# Shaping a minibinder against YbeY

The target is the endoribonuclease YbeY from the Parcubacteria group. Its site combines hydrophobic side chains on strands and helices with charged and polar neighbours.

Target sequence: MVLAYNLTRQKVDVAKWQKLSQLFLDEQGTKGEVNLILVGDQRIRNLNKKYRRQDKVTDVLSFADGEDNQLGEVIIDYSQIIRQAQRFGHSVWQELIFITIHGLLHLMGYEDDSREGRATMIKLGEQFLDSYNIC

Starting binder, 77 residues: MARIVAFGFRARDGSDGPMDMPLQVLADLAADADRDELRQLVEILENRKKRYKNSPRYRGVYVFTRRLLKQIRARLR

Backbone model:
Amino acid sequence: MVLAYNLTRQKVDVAKWQKLSQLFLDEQGTKGEVNLILVGDQRIRNLNKKYRRQDKVTDVLSFADGEDNQLGEVIIDYSQIIRQAQRFGHSVWQELIFITIHGLLHLMGYEDDSREGRATMIKLGEQFLDSYNIC
Amino acid sequence: MARIVAFGFRARDGSDGPMDMPLQVLADLAADADRDELRQLVEILENRKKRYKNSPRYRGVYVFTRRLLKQIRARLR
């Protein structure tokens, strides 16, 4: 079950974000709870520094729980999503859903530390965006 | 893109380490949260408290969660 939260001052359709993310997990046959949490630059930078030893902004961090029926938390920097959408020439919605799926795949055990693993994760995200015409 | 996944939550007392990382992330988010953000964090923590309440294996996580909730609720008064 996906639960979604907005810890930013930006207006985001959290209900739509939750619904699309839940649909992806359902298609993957994945069970368990996940919290999706939007934050800003300072919070993601602080988390990235503390847990990855990298004092910089990043787009997403995933924290797996390892418990039965609990996947973990996916923490997303919404300001970074906006900048990436502009840089890559697509909508904020497309970028948000793509990065959310990437974070969910990490909780499901996918790894992007190899070219093959990264390509698989990208393909799954792009296929979902295409299947549901996310614009 | 996606960066780091912390694994390994086990039955512990809520101290530092991979097993406590999701709860420590929530505590870190709460540290400078405003009132509306704190209310959302309370909802997350209440849900996790219910999951751990009847789990002797995760008693330390339950205690940590209750302590964090008490601290957050004091800030909301």
């Amino acid at each position: 079950m996906v639960l979604a939260y907005n810890l930013t001052r930006q207006k985001v359709d959290v209900a739509k974000w939750q619904k699309l993310s839940q649909l992806f997990l359902d298609e993957q046959g994945t069970k368990g709870e996940v919290n999706l949490i939007l934050v800003g630059d300072q919070r993601i930078r602080n988390l990235n520094k503390k847990y990855r030893r990298q004092d910089k902004v990043t787009d997403v961090l995933s924290f797996a729980d390892g418990e039965d029926n609990q996947l973990g938390e996916v923490i997303i920097d919404y300001s970074q999503i906006i900048r990436q959408a502009q840089r890559f020439g697509h909508s904020v919605w497309q970028e948000l859903i793509f990065i959310t799926i990437h974070g969910l795949l990490h909780l499901m055990g996918y790894e992007d530390d190899s070219r093959e693993g990264r390509a698989t994760m990208i393909k799954l995200g792009e296929q979902f965006l295409d299947s549901y015409n996310i614009c | 893109m996606a960066r780091i996944v912390a694994f390994g939550f086990r039955a512990r007392d809520g101290s530092d380490g991979p097993m406590d990382m999701p709860l420590q992330v929530l505590a870190d988010l709460a540290a400078d949260a405003d009132r509306d953000e704190l209310r959302q964090l309370v909802e997350i923590l209440e849900n996790r408290k219910k999951r751990y309440k009847n789990s002797p294996r995760y008693r330390g996580v339950y205690v940590f969660t209750r302590r964090l909730l008490k601290q957050i609720r004091a800030r909301l008064r």

All structures and binding effects here are computed, not measured. Each variant is built on and compared with the template, the best design so far. Edited residues belong to the binder, and their partners to the target.

## F7->Q + F9->Y + I44->V + Y58->S

Helix 2's I44 packs against target Y5, N35 and I37. In the loops, Y58 meets target E67, F7 grazes A64 and F9 is free. What do these edits do?

Result: Predicted binding is reduced. The binder shifts, and Y9 reaches target Y51, R52 and F63. V44 keeps only Y5 and S58 loses contact, so lost packing may outweigh the gain.

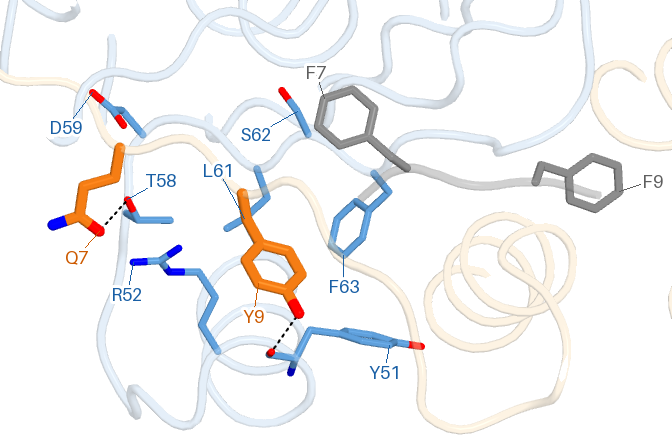
F9->Y and F7->Q near target Y51, R52, D59 and F63, with old side chains gray, new ones orange and target residues blue. Here and below, any dashes link polar atoms that lie close in one sampled model; the discussion ignores those that don't recur across predictions.

## R3->N + F9->R + D28->Q + L41->Y

Helix 1's D28 bonds with target K50 and Y51, L41 packs on target L7, R3 skims D59, and F9 is free. How does this variant fare?

Result: Predicted binding is greatly reduced, with no reliable docking arrangement. Losing D28's charge or crowding position 41 could contribute.

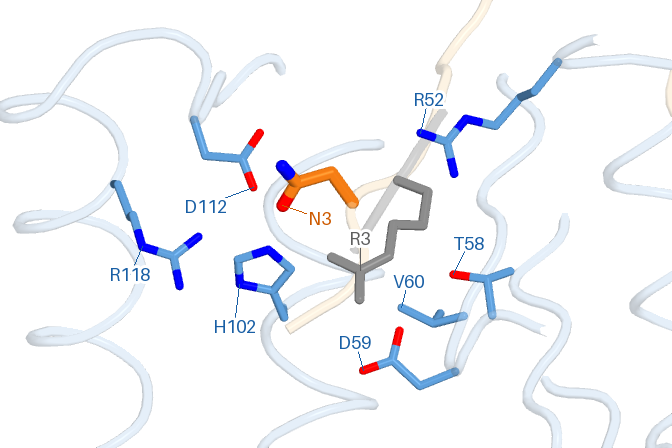
R3->N near target T58, D59 and V60.

## M21->F + Q24->N + D32->E + E43->M

M21 rests on target Y51 and F63, Q24 brushes K50 and Y51, D32 pairs with R43, and E43 meets Y5. What follows?

Result: Predicted binding is sharply reduced. F21 finds no lasting partner, E32 forms no salt bridge, and binder L29 leaves target R43. Helix 1 probably sits less snugly.

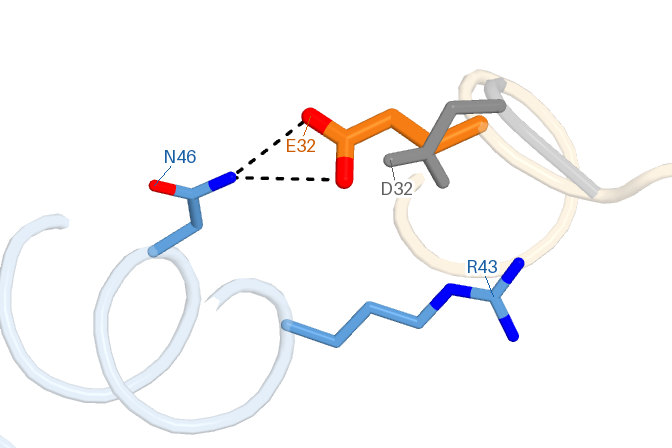
D32->E beside target R43 and N46.

## M21->Q + P22->I

In helix 1, M21 contacts target Y51 and F63, and P22 contacts D65. What does replacing both do?

Result: Predicted binding is improved, making this the template. The binder repositions, and I22 packs on target F63, D65 and E73, while Q21 only grazes Y51. Isoleucine's larger hydrophobic surface may explain the gain, though neither edit is tested alone.

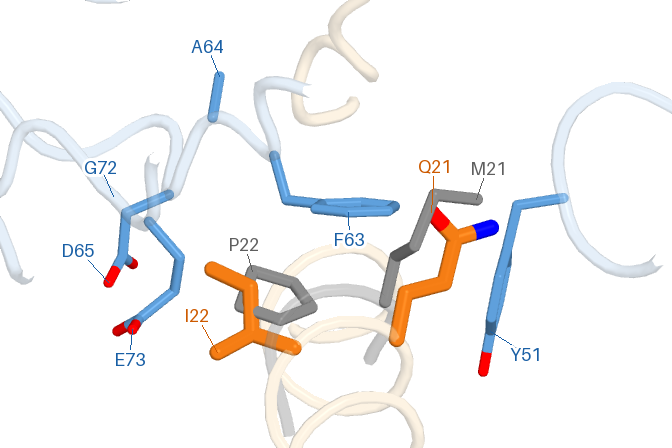
P22->I and M21->Q near target Y51, F63, D65 and E73.

## N47->R + R48->K + K50->R + Y58->L

On helix 2, N47 skims target L3 and Y5, R48 pairs with D65 and E73, and K50 is free. Loop residue Y58 bonds to target E67. How does the exchange go?

Result: These edits carry forward, as predicted binding is improved. R47 packs on target L3 and forms a salt bridge with E33, plausibly because its long chain reaches both. K48 retains E73, L58 loses contact, and binder R3 gains target F88.

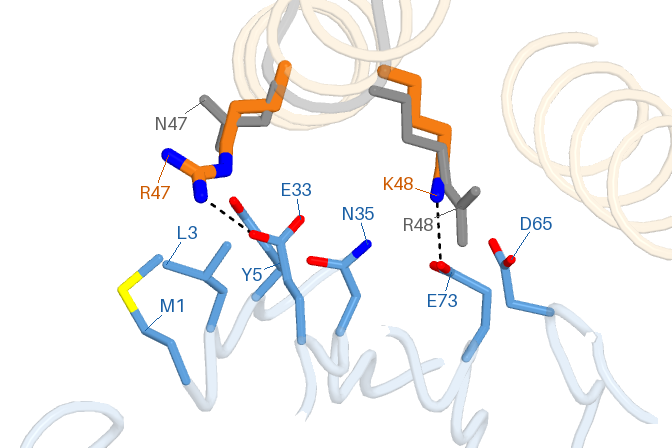
R48->K and N47->R near target L3, E33, D65 and E73.

## P18->A + Q24->G

P18 lies against target D65, and Q24 brushes K50 and Y51. What happens when both shrink?

Result: Predicted binding is about unchanged, so the template stays. A18 still meets target D65. Binder D28 loses its K50 packing and Y51 hydrogen bond, suggesting those contacts are dispensable.

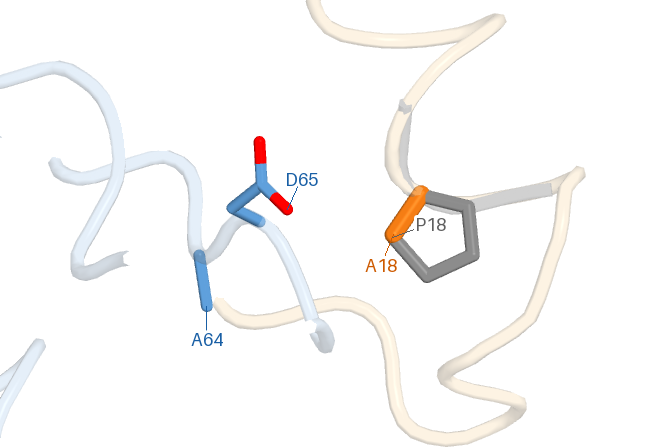
P18->A beside target A64 and D65.

## R3->Q + I22->V + L29->A + Q40->E

R3 pairs with target E95 and packs near F98. I22 covers target F63, L29 meets L7, I37 and R43, and Q40 bonds to N6's backbone. What is the effect?

Result: No dependable complex emerges, and predicted binding is greatly reduced. Trimming two hydrophobic side chains on helix 1 is a plausible cause.

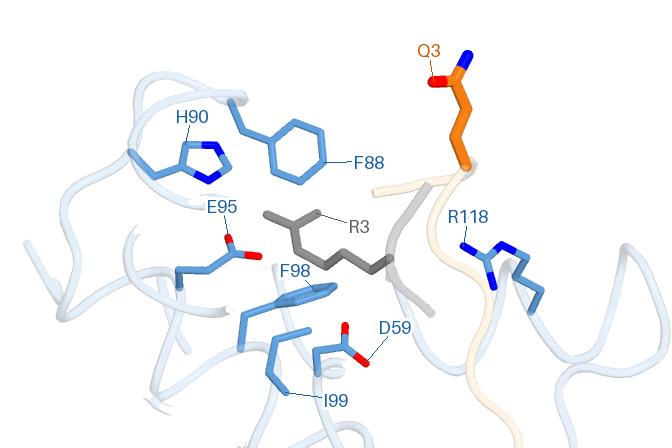
R3->Q, overlaid on the template's pose, near target F88, E95 and F98.

## M1->P + R3->K + A6->L + Q21->P

M1 grazes target F88, R3 pairs with E95, and A6 bonds backbone to backbone with V60. Q21 now rests on target Y51 and F63. Where do these edits lead?

Result: Predicted binding is reduced. L6 meets target H106 but loses the backbone bond, K3 leaves E95, and P21 only skims Y51. Proline lacks a backbone NH and may disturb helix 1.

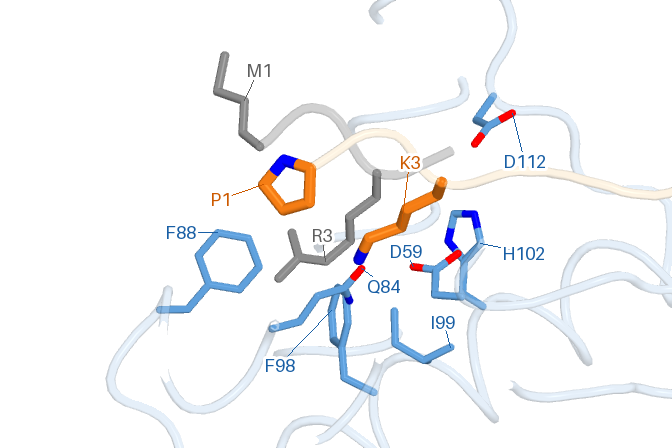
R3->K and M1->P near target D59, F88 and F98.

## M19->A + L29->D + Q40->I + K48->T

M19 touches target E67, L29 packs on L7, I37 and R43, Q40 bonds to N6, and K48 pairs with E73. How does the interface respond?

Result: The binder shifts, and predicted binding is strongly reduced. D29 bonds to target N46 but abandons L7 and I37, hydrophobic partners that probably suit a carboxylate poorly. The E67, N6 and E73 contacts of the other edited residues also disappear.

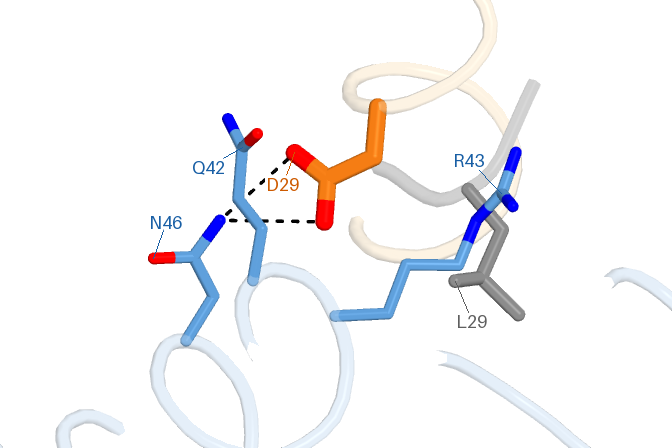
L29->D near target R43 and N46.

## R10->Q + R51->Y

R10 has no regular partner, while helix 2's R51 pairs with target D65 and bonds to Q70. What does removing both charges do?

Result: The template stays, with predicted binding essentially unchanged. Y51 of the binder packs on target E67 and Q70 and bonds to D68's backbone, perhaps offsetting the lost salt bridge.

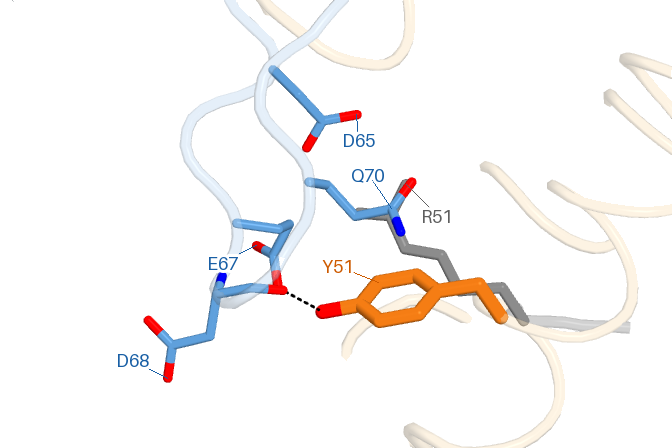
R51->Y near target D65, E67, D68 and Q70.

## R10->Y + D28->K + Q40->K + I44->A

R10 is free, D28 pairs with target K50, Q40 lies on Y5 and L7, and I44 meets Y5, N35 and I37. What comes of this combination?

Result: Predicted binding is severely reduced, leaving no trustworthy placement. K28 could repel target K50, and alanine is probably too small to replace I44's packing.

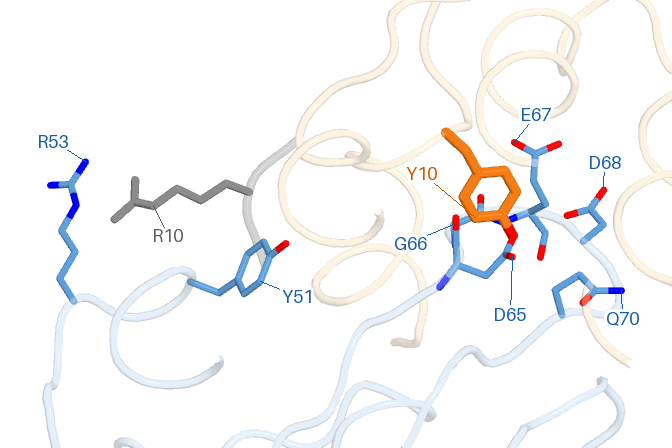
R10->Y, overlaid on the template's pose, with target Y51, R53 and E67.

## R3->K + E37->Q + Q40->A + R57->A

R3, E37 and R57 form salt bridges with target E95, R43 and E67, respectively. Q40 bonds to target N6. How much do these contacts matter?

Result: Predicted binding is roughly unchanged, and the template stays. Q37 hydrogen-bonds to target R43 and L7's backbone, while K3, A40 and A57 make little or no contact. None of these salt bridges seems essential.

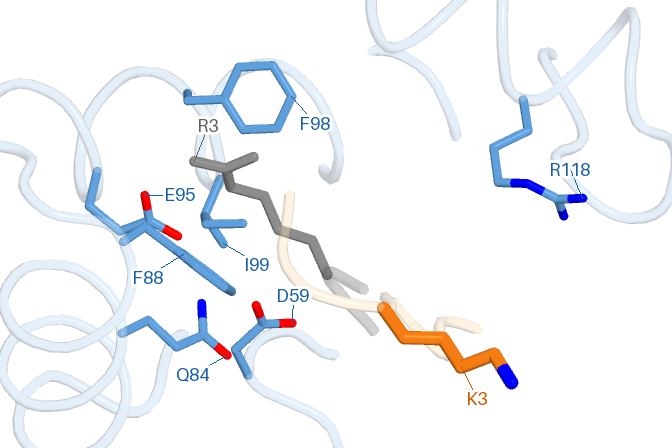
R3->K near target D59, F88 and E95.

## F9->Y + Q24->V + E37->K + R57->F

F9 packs on target F63, Q24 skims K50 and Y51, E37 pairs with R43, and R57 with E67. What changes?

Result: Predicted binding is greatly reduced. K37 turns toward target T8, Y9 trades F63 for a backbone bond to A64, and binder Q21 also leaves F63. Since neutral Q37 is tolerated, a positive charge near target R43 may be unwelcome.

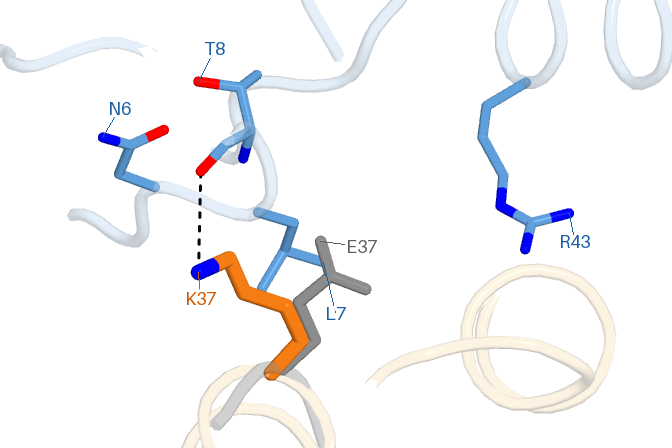
E37->K near target L7, T8 and R43.

## Q21->I + L41->A

Q21 lies against target Y51 and F63, and L41 against target L7. How does shifting hydrophobic bulk between the helices work out?

Result: Predicted binding is much reduced. I21 keeps both partners, but A41 loses target L7 and binder I44 loses N35. The missing leucine may loosen helix 2, although I21 could share responsibility.

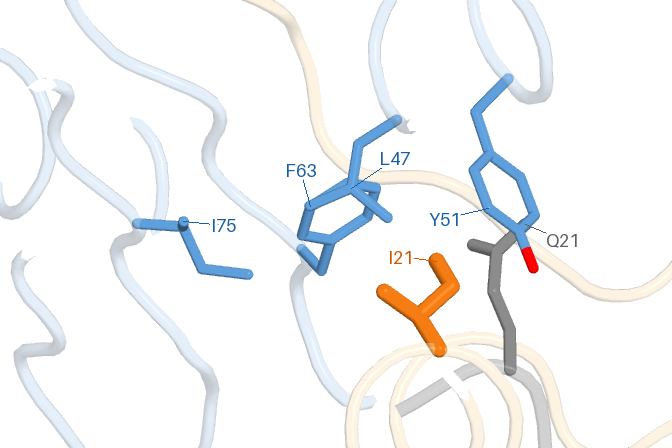
Q21->I near target L47, Y51, F63 and I75.

## R3->K + F7->M + L26->E + Q40->K

R3 pairs with target E95, F7's backbone bonds to R52, L26 grazes I37 and E73, and Q40 meets Y5, N6 and L7. What is the outcome?

Result: Predicted binding is heavily reduced. K40 keeps those contacts, but K3 and M7 lose their bonds. E26 sits close to target E73, so like charges may repel.

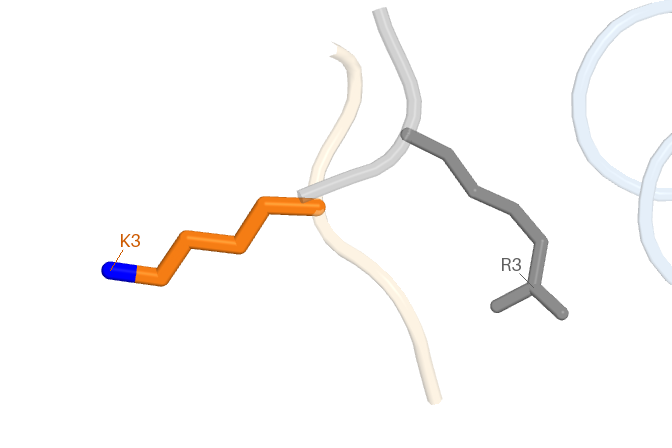
R3->K, with no target residue close enough to be drawn.

## F7->V + Q21->Y + Q24->N + E37->Q

F7's backbone bonds to target R52, Q21 meets Y51 and F63, Q24 brushes Y51, and E37 pairs with R43. How do the replacements compare?

Result: Predicted binding is reduced. V7 loses its bond, Y21 keeps only Y51, and binder L29 and I44 lose target I37 and N35, respectively. Thinner packing is the likely cost, as Q37 is tolerated elsewhere.

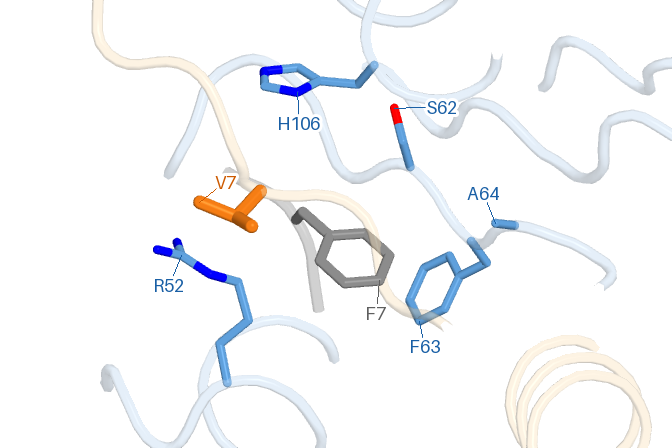
F7->V near target R52, S62 and H106.

## D20->A + A27->V + D32->T + N54->R

D20, A27 and N54 have no steady target partners. Helix 1's D32 forms a salt bridge and a backbone bond with target R43. What do these edits bring?

Result: Predicted binding is improved, giving a new template. T32 keeps the backbone bond and replaces the salt bridge with a hydrogen bond. The other edited residues remain free, so the contacts do not explain the gain.

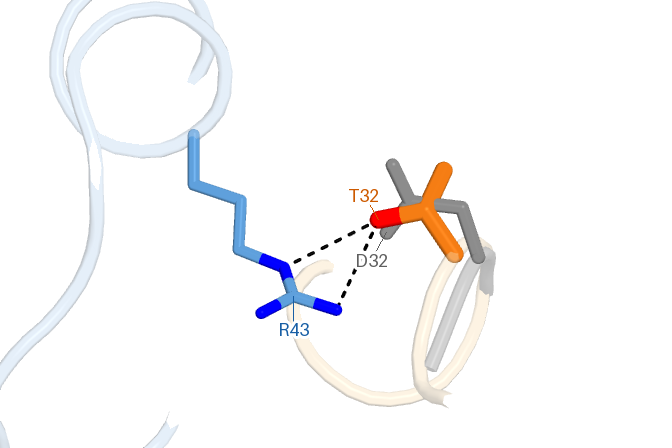
D32->T beside target R43.

## The resulting design

The best design carries M21->Q + P22->I + N47->R + R48->K + K50->R + Y58->L + D20->A + A27->V + D32->T + N54->R. Its predicted binding is greatly improved over the start, with a confidently modelled interface.

Final sequence: MARIVAFGFRARDGSDGPMAQILQVLVDLAATADRDELRQLVEILERKKRRYKRSPRLRGVYVFTRRLLKQIRARLR

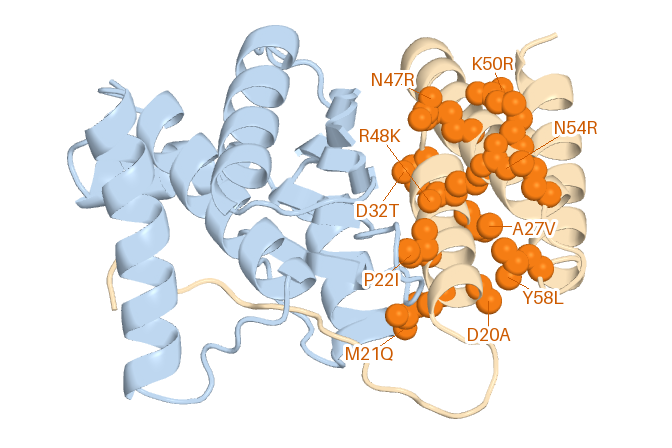
The final complex, with the target pale blue, the binder pale orange and changed side chains as orange spheres.

## What this target wants

The predictions favor hydrophobic packing from both helices. Binder I22 and V25 cover target F63, with V25 also meeting L47 and Y51. Binder L29, L41 and I44 cover the patch formed by target Y5, L7 and I37. Glutamine suits position 21, beside target Y51 and F63.

Around this core, the predictions favor acidic D28 facing target K50, hydrogen-bonding side chains at 32 and 37 facing R43, and basic R47 and K48 facing E33 and E73. Positions 3, 18, 24, 40, 51 and 57 tolerate some substitutions.

They disfavor shrinking L29, L41 or I44, placing lysine at 28 or 37, and putting an acid at 26 or 29. These cautions are inferences, since every variant combines several edits.